How does a binder grip a surface where greasy side chains lie among charged ones and bare backbone groups? That is the problem posed by a helix, a loop and the neighboring strands of a predicted Lrp/AsnC family transcription regulator from Thermococcus. The binder is a nanobody. All structures and binding effects here are computed rather than measured, and may be mistaken.

Target sequence, possibly a single domain: MEAFLLLVTDARNDDCVLERVLGLPQVFEVHRLYGYYDILARVSVEDPEELSEIQRELLNTGRVLLIETLICAEGAS

Starting nanobody: QLQLVESGGGLVQAGGSMRLSCAASRNISDDAMGWHRQAPGKQRELVAKIIGDLLYYADSVKGRFTISRDNTKNTVYLQMNSLKVEDTAVYYCAAEDPAGIKSYWGQGTQVTVSS

In silico complex, binder last:
Amino acid sequence: MEAFLLLVTDARNDDCVLERVLGLPQVFEVHRLYGYYDILARVSVEDPEELSEIQRELLNTGRVLLIETLICAEGAS
Amino acid sequence: QLQLVESGGGLVQAGGSMRLSCAASRNISDDAMGWHRQAPGKQRELVAKIIGDLLYYADSVKGRFTISRDNTKNTVYLQMNSLKVEDTAVYYCAAEDPAGIKSYWGQGTQVTVSS
Repeated sequence: MEAFLLLVTDARNDDCVLERVLGLPQVFEVHRLYGYYDILARVSVEDPEELSEIQRELLNTGRVLLIETLICAEGAS
Repeated sequence: QLQLVESGGGLVQAGGSMRLSCAASRNISDDAMGWHRQAPGKQRELVAKIIGDLLYYADSVKGRFTISRDNTKNTVYLQMNSLKVEDTAVYYCAAEDPAGIKSYWGQGTQVTVSS
């Protein structure tokens, strides 16, 4: 199952959040963004519970104000 | 299809340096590339990752290890400095294609750090 995570961080160019995102084994694409969202991450997970754990870990940094999650409709099989 | 071949491992004394290389069979500029390691009796852990120009290091290796990529040679490197006995492991090169559907792994290279 693939999803996009759109993150709004407390501070622009927040290297702490970016580092945490990069350290997630499920993350294979990351972009800094201009506009409302600050970071786009693309993740590959086995099930929705794994996705919820990632979201919780990122929010627990205390530096992420919002996560919008877009689940890919065209996943494998 | 992607093949990854690690090289550069061996025996080194604590405090020493070593550079690992990972040769890829195709262009890897768009892939997420990483180094993992597995010590005896432990789970495999992510050591360093490179996605585009973004770099990640595990806390245990920050300041000592450097990942780099030479896209003209289809090669990823891991420069390891100030090696500790705890760094002893089999080191694996890994790639994730841009779609995130396939993972590719090398066969591993042994790094042994003696005191």

Numbering runs sequentially along each chain, not by an antibody scheme. Every swap is in the binder, and each candidate is compared with the working design, the best so far.

## Candidate 1

Q: Binder L54, in CDR2, touches target L18, L22 and V30, while binder L55 grazes L22. Does the L54Y, L55I version bind better?

A: No, predicted binding is on a par, so neither swap is kept. Y54 retains those contacts and hydrogen-bonds to the target's R32 backbone, while I55 stays peripheral. The extra bond brings no evident net gain.

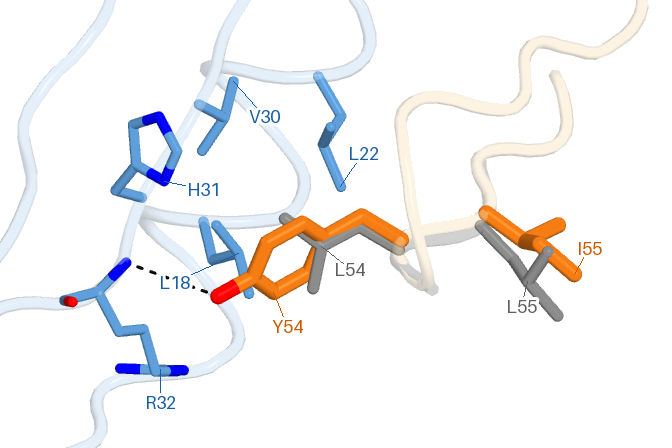
L54Y and L55I near target L18, L22, V30, H31 and R32, with old side chains gray, new ones orange and target residues blue. Each close-up shows one of several predicted models, with close polar atoms joined by dashes; a bond that most other predictions lack is treated as absent in the text.

## Candidate 2

Q: Binder Y56, in CDR2, lies against target helix residues E19, L22 and G23. What does Y56L do to the strength of the complex?

A: It is predicted to weaken it greatly, and is dropped. No reliable pose emerges. Leucine probably cannot replace a flat ring over the shallow surface at glycine.

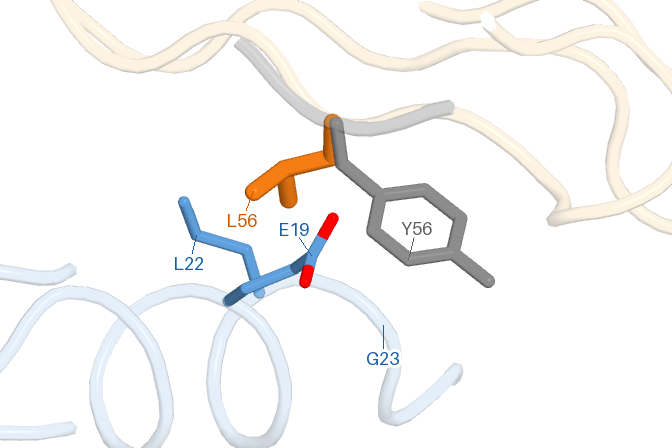
Y56L, laid onto the earlier design's pose, beside target E19, L22 and G23.

## Candidate 3

Q: Binder L54 meets target L18, L22 and V30, and I101 in CDR3 just brushes target E2. After L54Y and I101P, how well does this nanobody bind?

A: Better than before, by prediction, and both swaps enter the working design. Y54 adds contact with target R32, including a backbone hydrogen bond, and P101 settles against E2. Proline may steady the loop, though neither swap is tested alone.

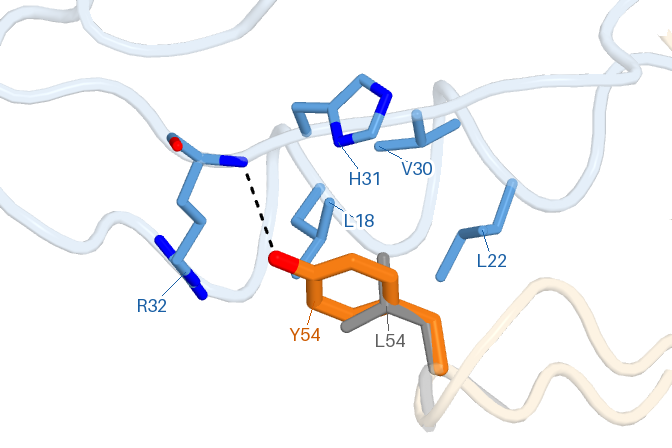
L54Y among target L18, L22, V30, H31 and R32.

## Candidate 4

Q: Binder D53 has no lasting target contact, and E96 in CDR3 touches target F28. Does the D53E, E96T version improve binding?

A: Yes, predicted binding improves, and both are kept. E53 still lacks a steady partner, T96 touches F28, and binder P101 now reaches that ring too. Removing a charge beside phenylalanine may help, but this pair alone cannot show it.

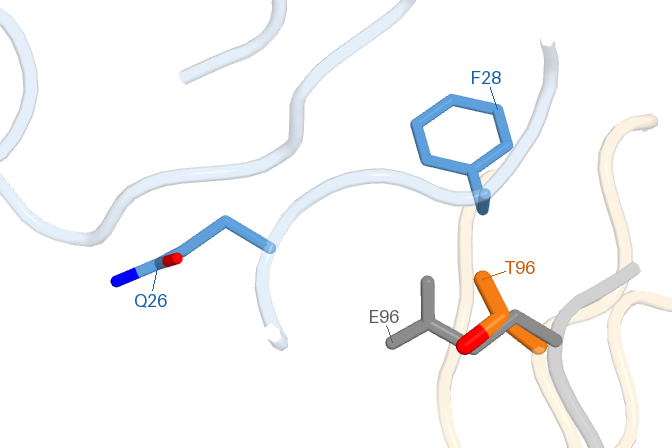
E96T beside target Q26 and F28.

## Candidate 5

Q: Binder L55 grazes target L22, and binder T96 rests on target F28. What do L55I and T96Y do to the complex?

A: They weaken it in the model, and are discarded. I55 remains marginal and Y96 touches F28, but binder P101 loses that contact. The bulky tyrosine may crowd it out.

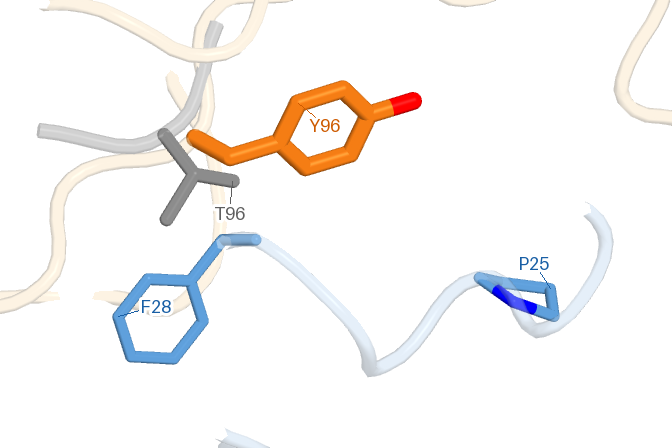
T96Y beside target P25 and F28.

## Candidate 6

Q: Binder Y56 covers target E19, L22 and G23. After Y56V, how well does the nanobody bind?

A: It is expected to bind far less well, so tyrosine stays. The complex has no dependable pose. Valine is probably too short to cover this stretch of helix.

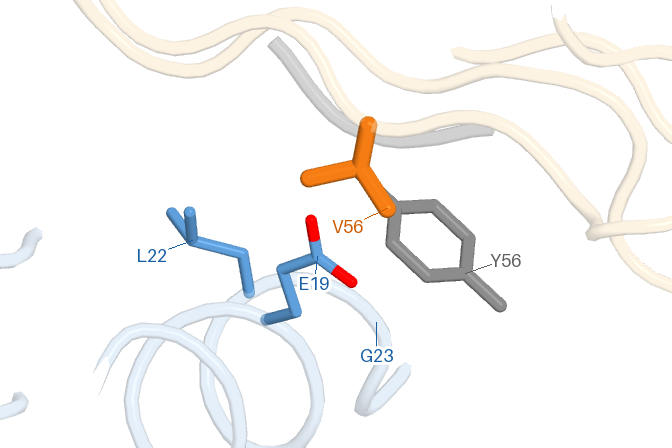
Y56V beside target E19, L22 and G23.

## Candidate 7

Q: Binder A32, in CDR1, touches target F28. Does the A32S version bind better?

A: No, computed binding is on a par, and alanine stays. Serine also touches F28, suggesting room for a hydroxyl but no reward for it.

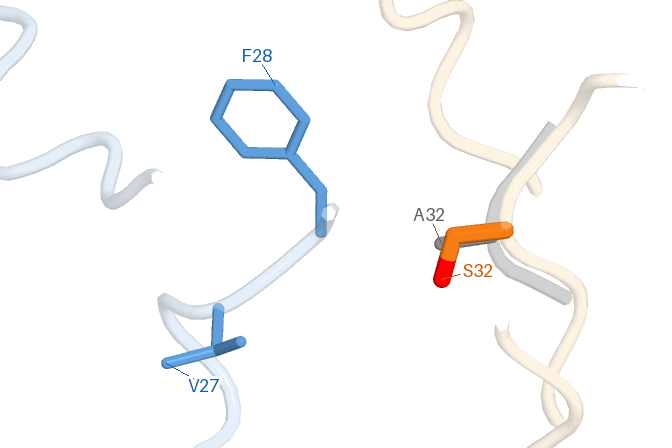
A32S beside target V27 and F28.

## Candidate 8

Q: Binder T96 sits against target F28. What does T96E do to the strength of the complex?

A: It weakens the modelled complex, and is rejected. Glutamate still touches F28, but partly burying its charge is probably costly. Because binder E53 is unchanged, this reversal isolates a benefit of threonine over glutamate.

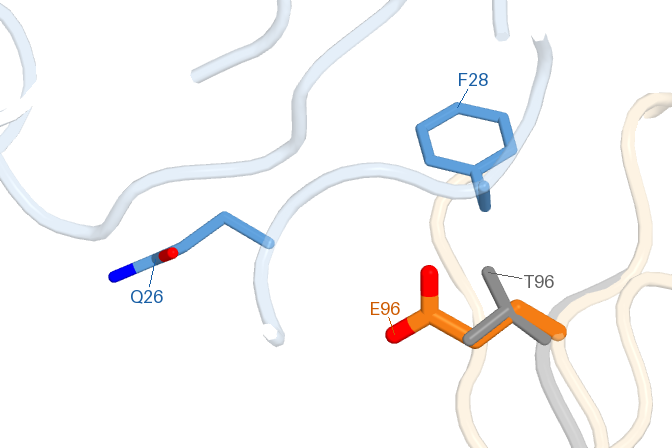
T96E beside target Q26 and F28.

## Candidate 9

Q: Binder Y56 meets target E19, L22 and G23. Binder P98 touches target F28 and hydrogen-bonds through its backbone to target R42. After Y56T and P98Y, how well does the nanobody bind?

A: Far less well, by prediction, and neither is kept. No trustworthy pose is found. Losing the ring at 56 could suffice, so the effect of P98Y is unknown.

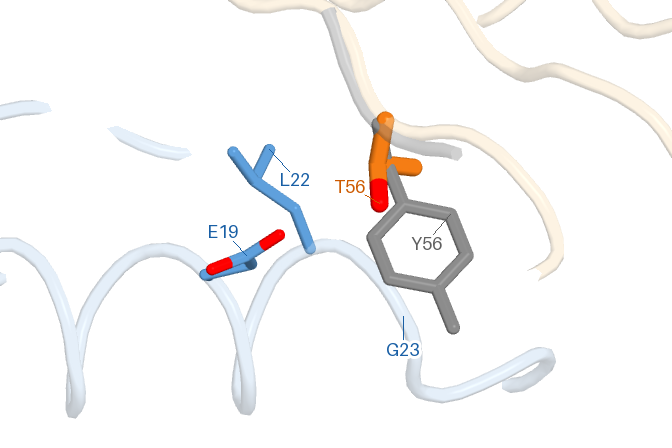
Y56T beside target E19, L22 and G23.

## Candidate 10

Q: Binder A32 and T96 both touch target F28. Does the A32S, T96E version improve binding?

A: No, predicted binding declines, and the working design stands. Both new residues reach F28, but binder P101 no longer does. Given the single swaps, glutamate is the likely cause.

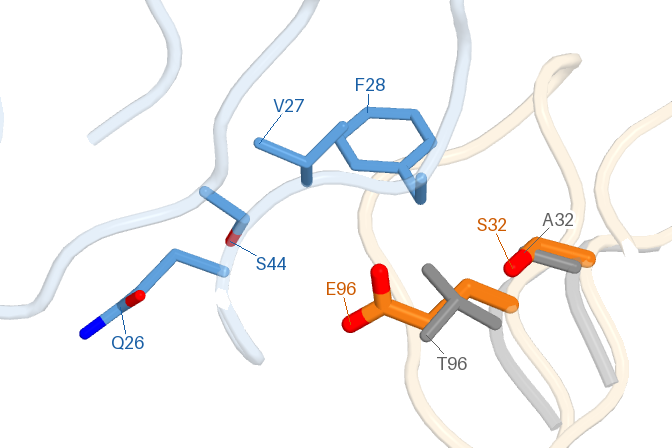
T96E and A32S near target Q26, V27, F28 and S44.

## Candidate 11

Q: Binder Y56 lies over target E19, L22 and G23. What does Y56F do to the complex?

A: Nothing notable is predicted, so tyrosine remains. Phenylalanine keeps the same contacts, suggesting that the ring matters much more than its hydroxyl.

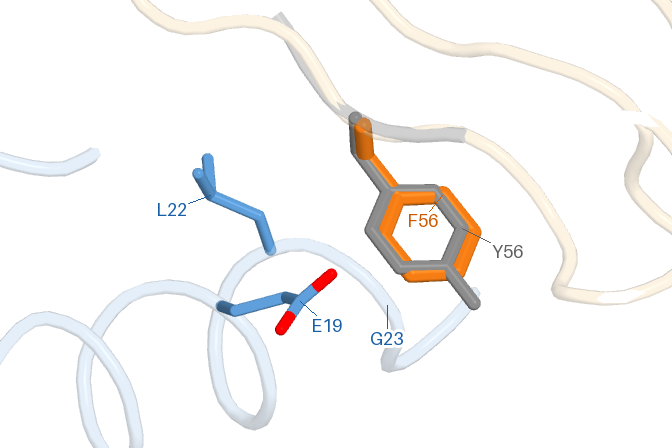
Y56F beside target E19, L22 and G23.

## Candidate 12

Q: Binder K49, in CDR2, hydrogen-bonds to the backbone of target L22, L24 and V27, while binder Y56 covers the helix. After K49W and Y56T, how well does the nanobody bind?

A: Far less well in the model, and both are dropped. It cannot be placed reliably. Tryptophan is unlikely to reproduce lysine's bonds, but the missing ring at 56 could also explain the loss.

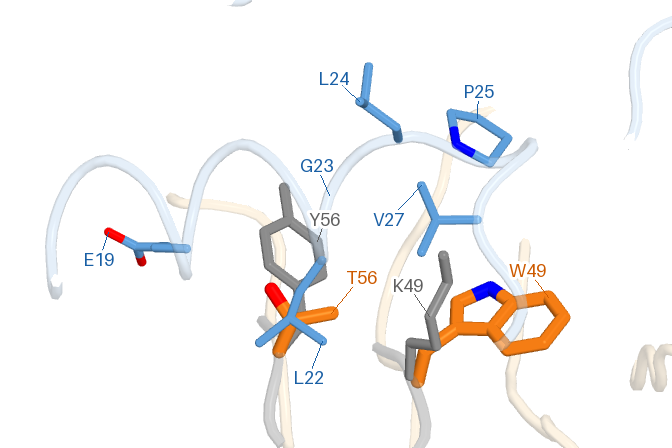
Y56T and K49W, laid onto the earlier design's pose, near target E19, L22, G23, L24, P25 and V27.

## Candidate 13

Q: Binder K49 bonds to the target backbone at L22, L24 and V27, and binder P101 touches target E2 and F28. Does the K49Q, P101L version bind better?

A: No, predicted binding declines sharply, and neither is kept. Q49 bonds only to L22, and L101 has no lasting contact. Binder I51 gains contact with L22, but binder P98 loses F28. Lysine's charged tip probably suits clustered backbone carbonyls better than a neutral amide does, though either swap could be responsible.

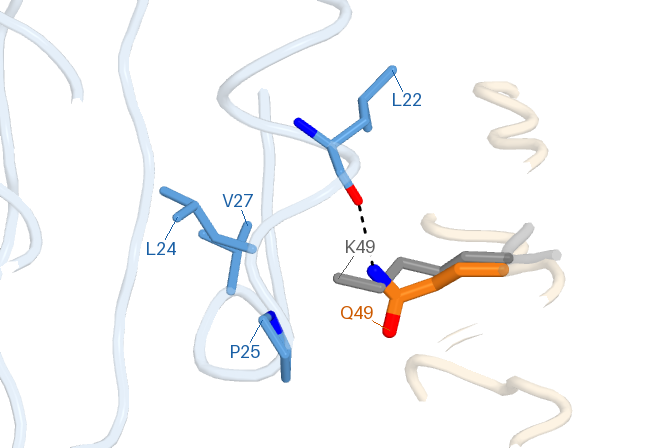
K49Q beside target L22, L24, P25 and V27.

## Candidate 14

Q: Binder T96 rests on target F28. What does T96I do to the strength of the complex?

A: It is predicted to strengthen it, and joins the working design. The partner is still F28. Isoleucine keeps threonine's branching but is wholly nonpolar, which probably suits the ring without tyrosine's bulk.

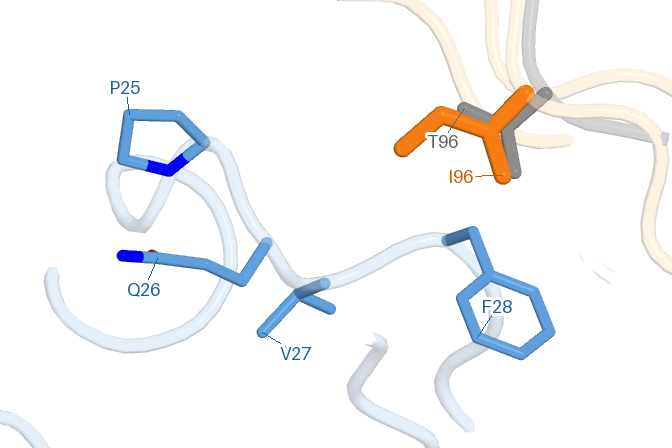
T96I beside target P25, Q26, V27 and F28.

## Candidate 15

Q: Binder A32 touches target F28, and binder P101 now meets target E2, F28 and S44. After A32F and P101E, how well does the nanobody bind?

A: It is expected to bind far less well, and both are discarded. No credible pose results. F32 may overcrowd F28, or E101 may repel E2; their effects cannot be separated.

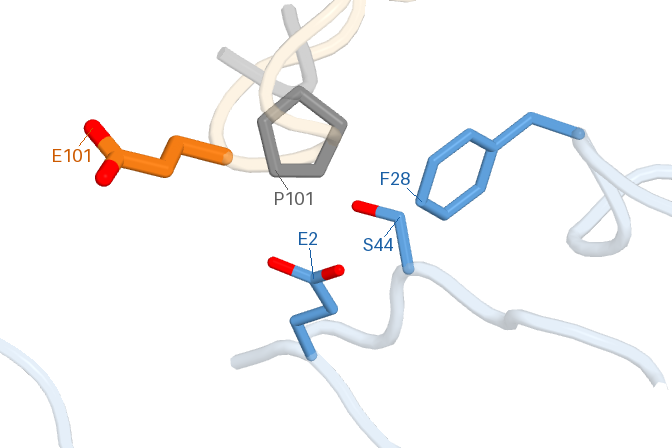
P101E beside target E2, F28 and S44.

## Candidate 16

Q: With binder I96 in place, Y56 still covers target E19, L22 and G23. Does the Y56F version improve binding now?

A: No, computed binding is again on a par, and tyrosine stays. The contacts are preserved, so either ring appears to serve.

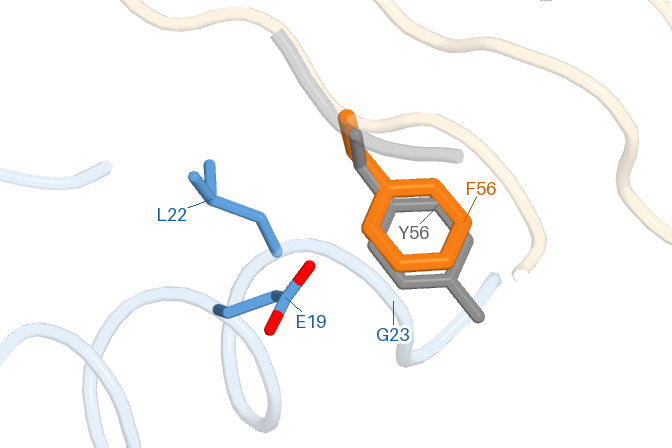
Y56F beside target E19, L22 and G23.

## What the target wants

The best design carries D53E, L54Y, E96I and I101P. It is predicted to bind far better than the start, with moderate confidence in its interface.

Final nanobody: QLQLVESGGGLVQAGGSMRLSCAASRNISDDAMGWHRQAPGKQRELVAKIIGEYLYYADSVKGRFTISRDNTKNTVYLQMNSLKVEDTAVYYCAAIDPAGPKSYWGQGTQVTVSS

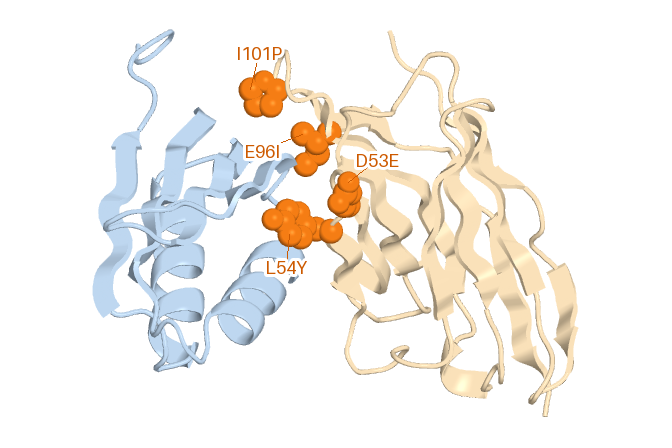
The whole final complex, with the target pale blue, the binder pale orange and side chains that differ from the start as orange spheres.

The predictions favor an aromatic ring, tyrosine or phenylalanine, at binder position 56 over the target helix. Around target F28 they favor a small residue at 32 and a branched, nonpolar one at 96. They also support binder K49 against the target backbone and prolines at 98 and 101, though these positions change only in paired swaps.

Binder position 54 accepts leucine or tyrosine against target L18, L22 and V30. Among untested binder residues, I51 touches target V27 and F28, L46 meets target G23 and P25, and K62 forms a salt bridge with target E19, which also lies near the like charge of binder D59.

The predictions disfavor smaller, nonaromatic residues at 56 and glutamate at 96. More tentatively, they argue against bulky rings at 32 or 96 and against replacing binder K49 or P101.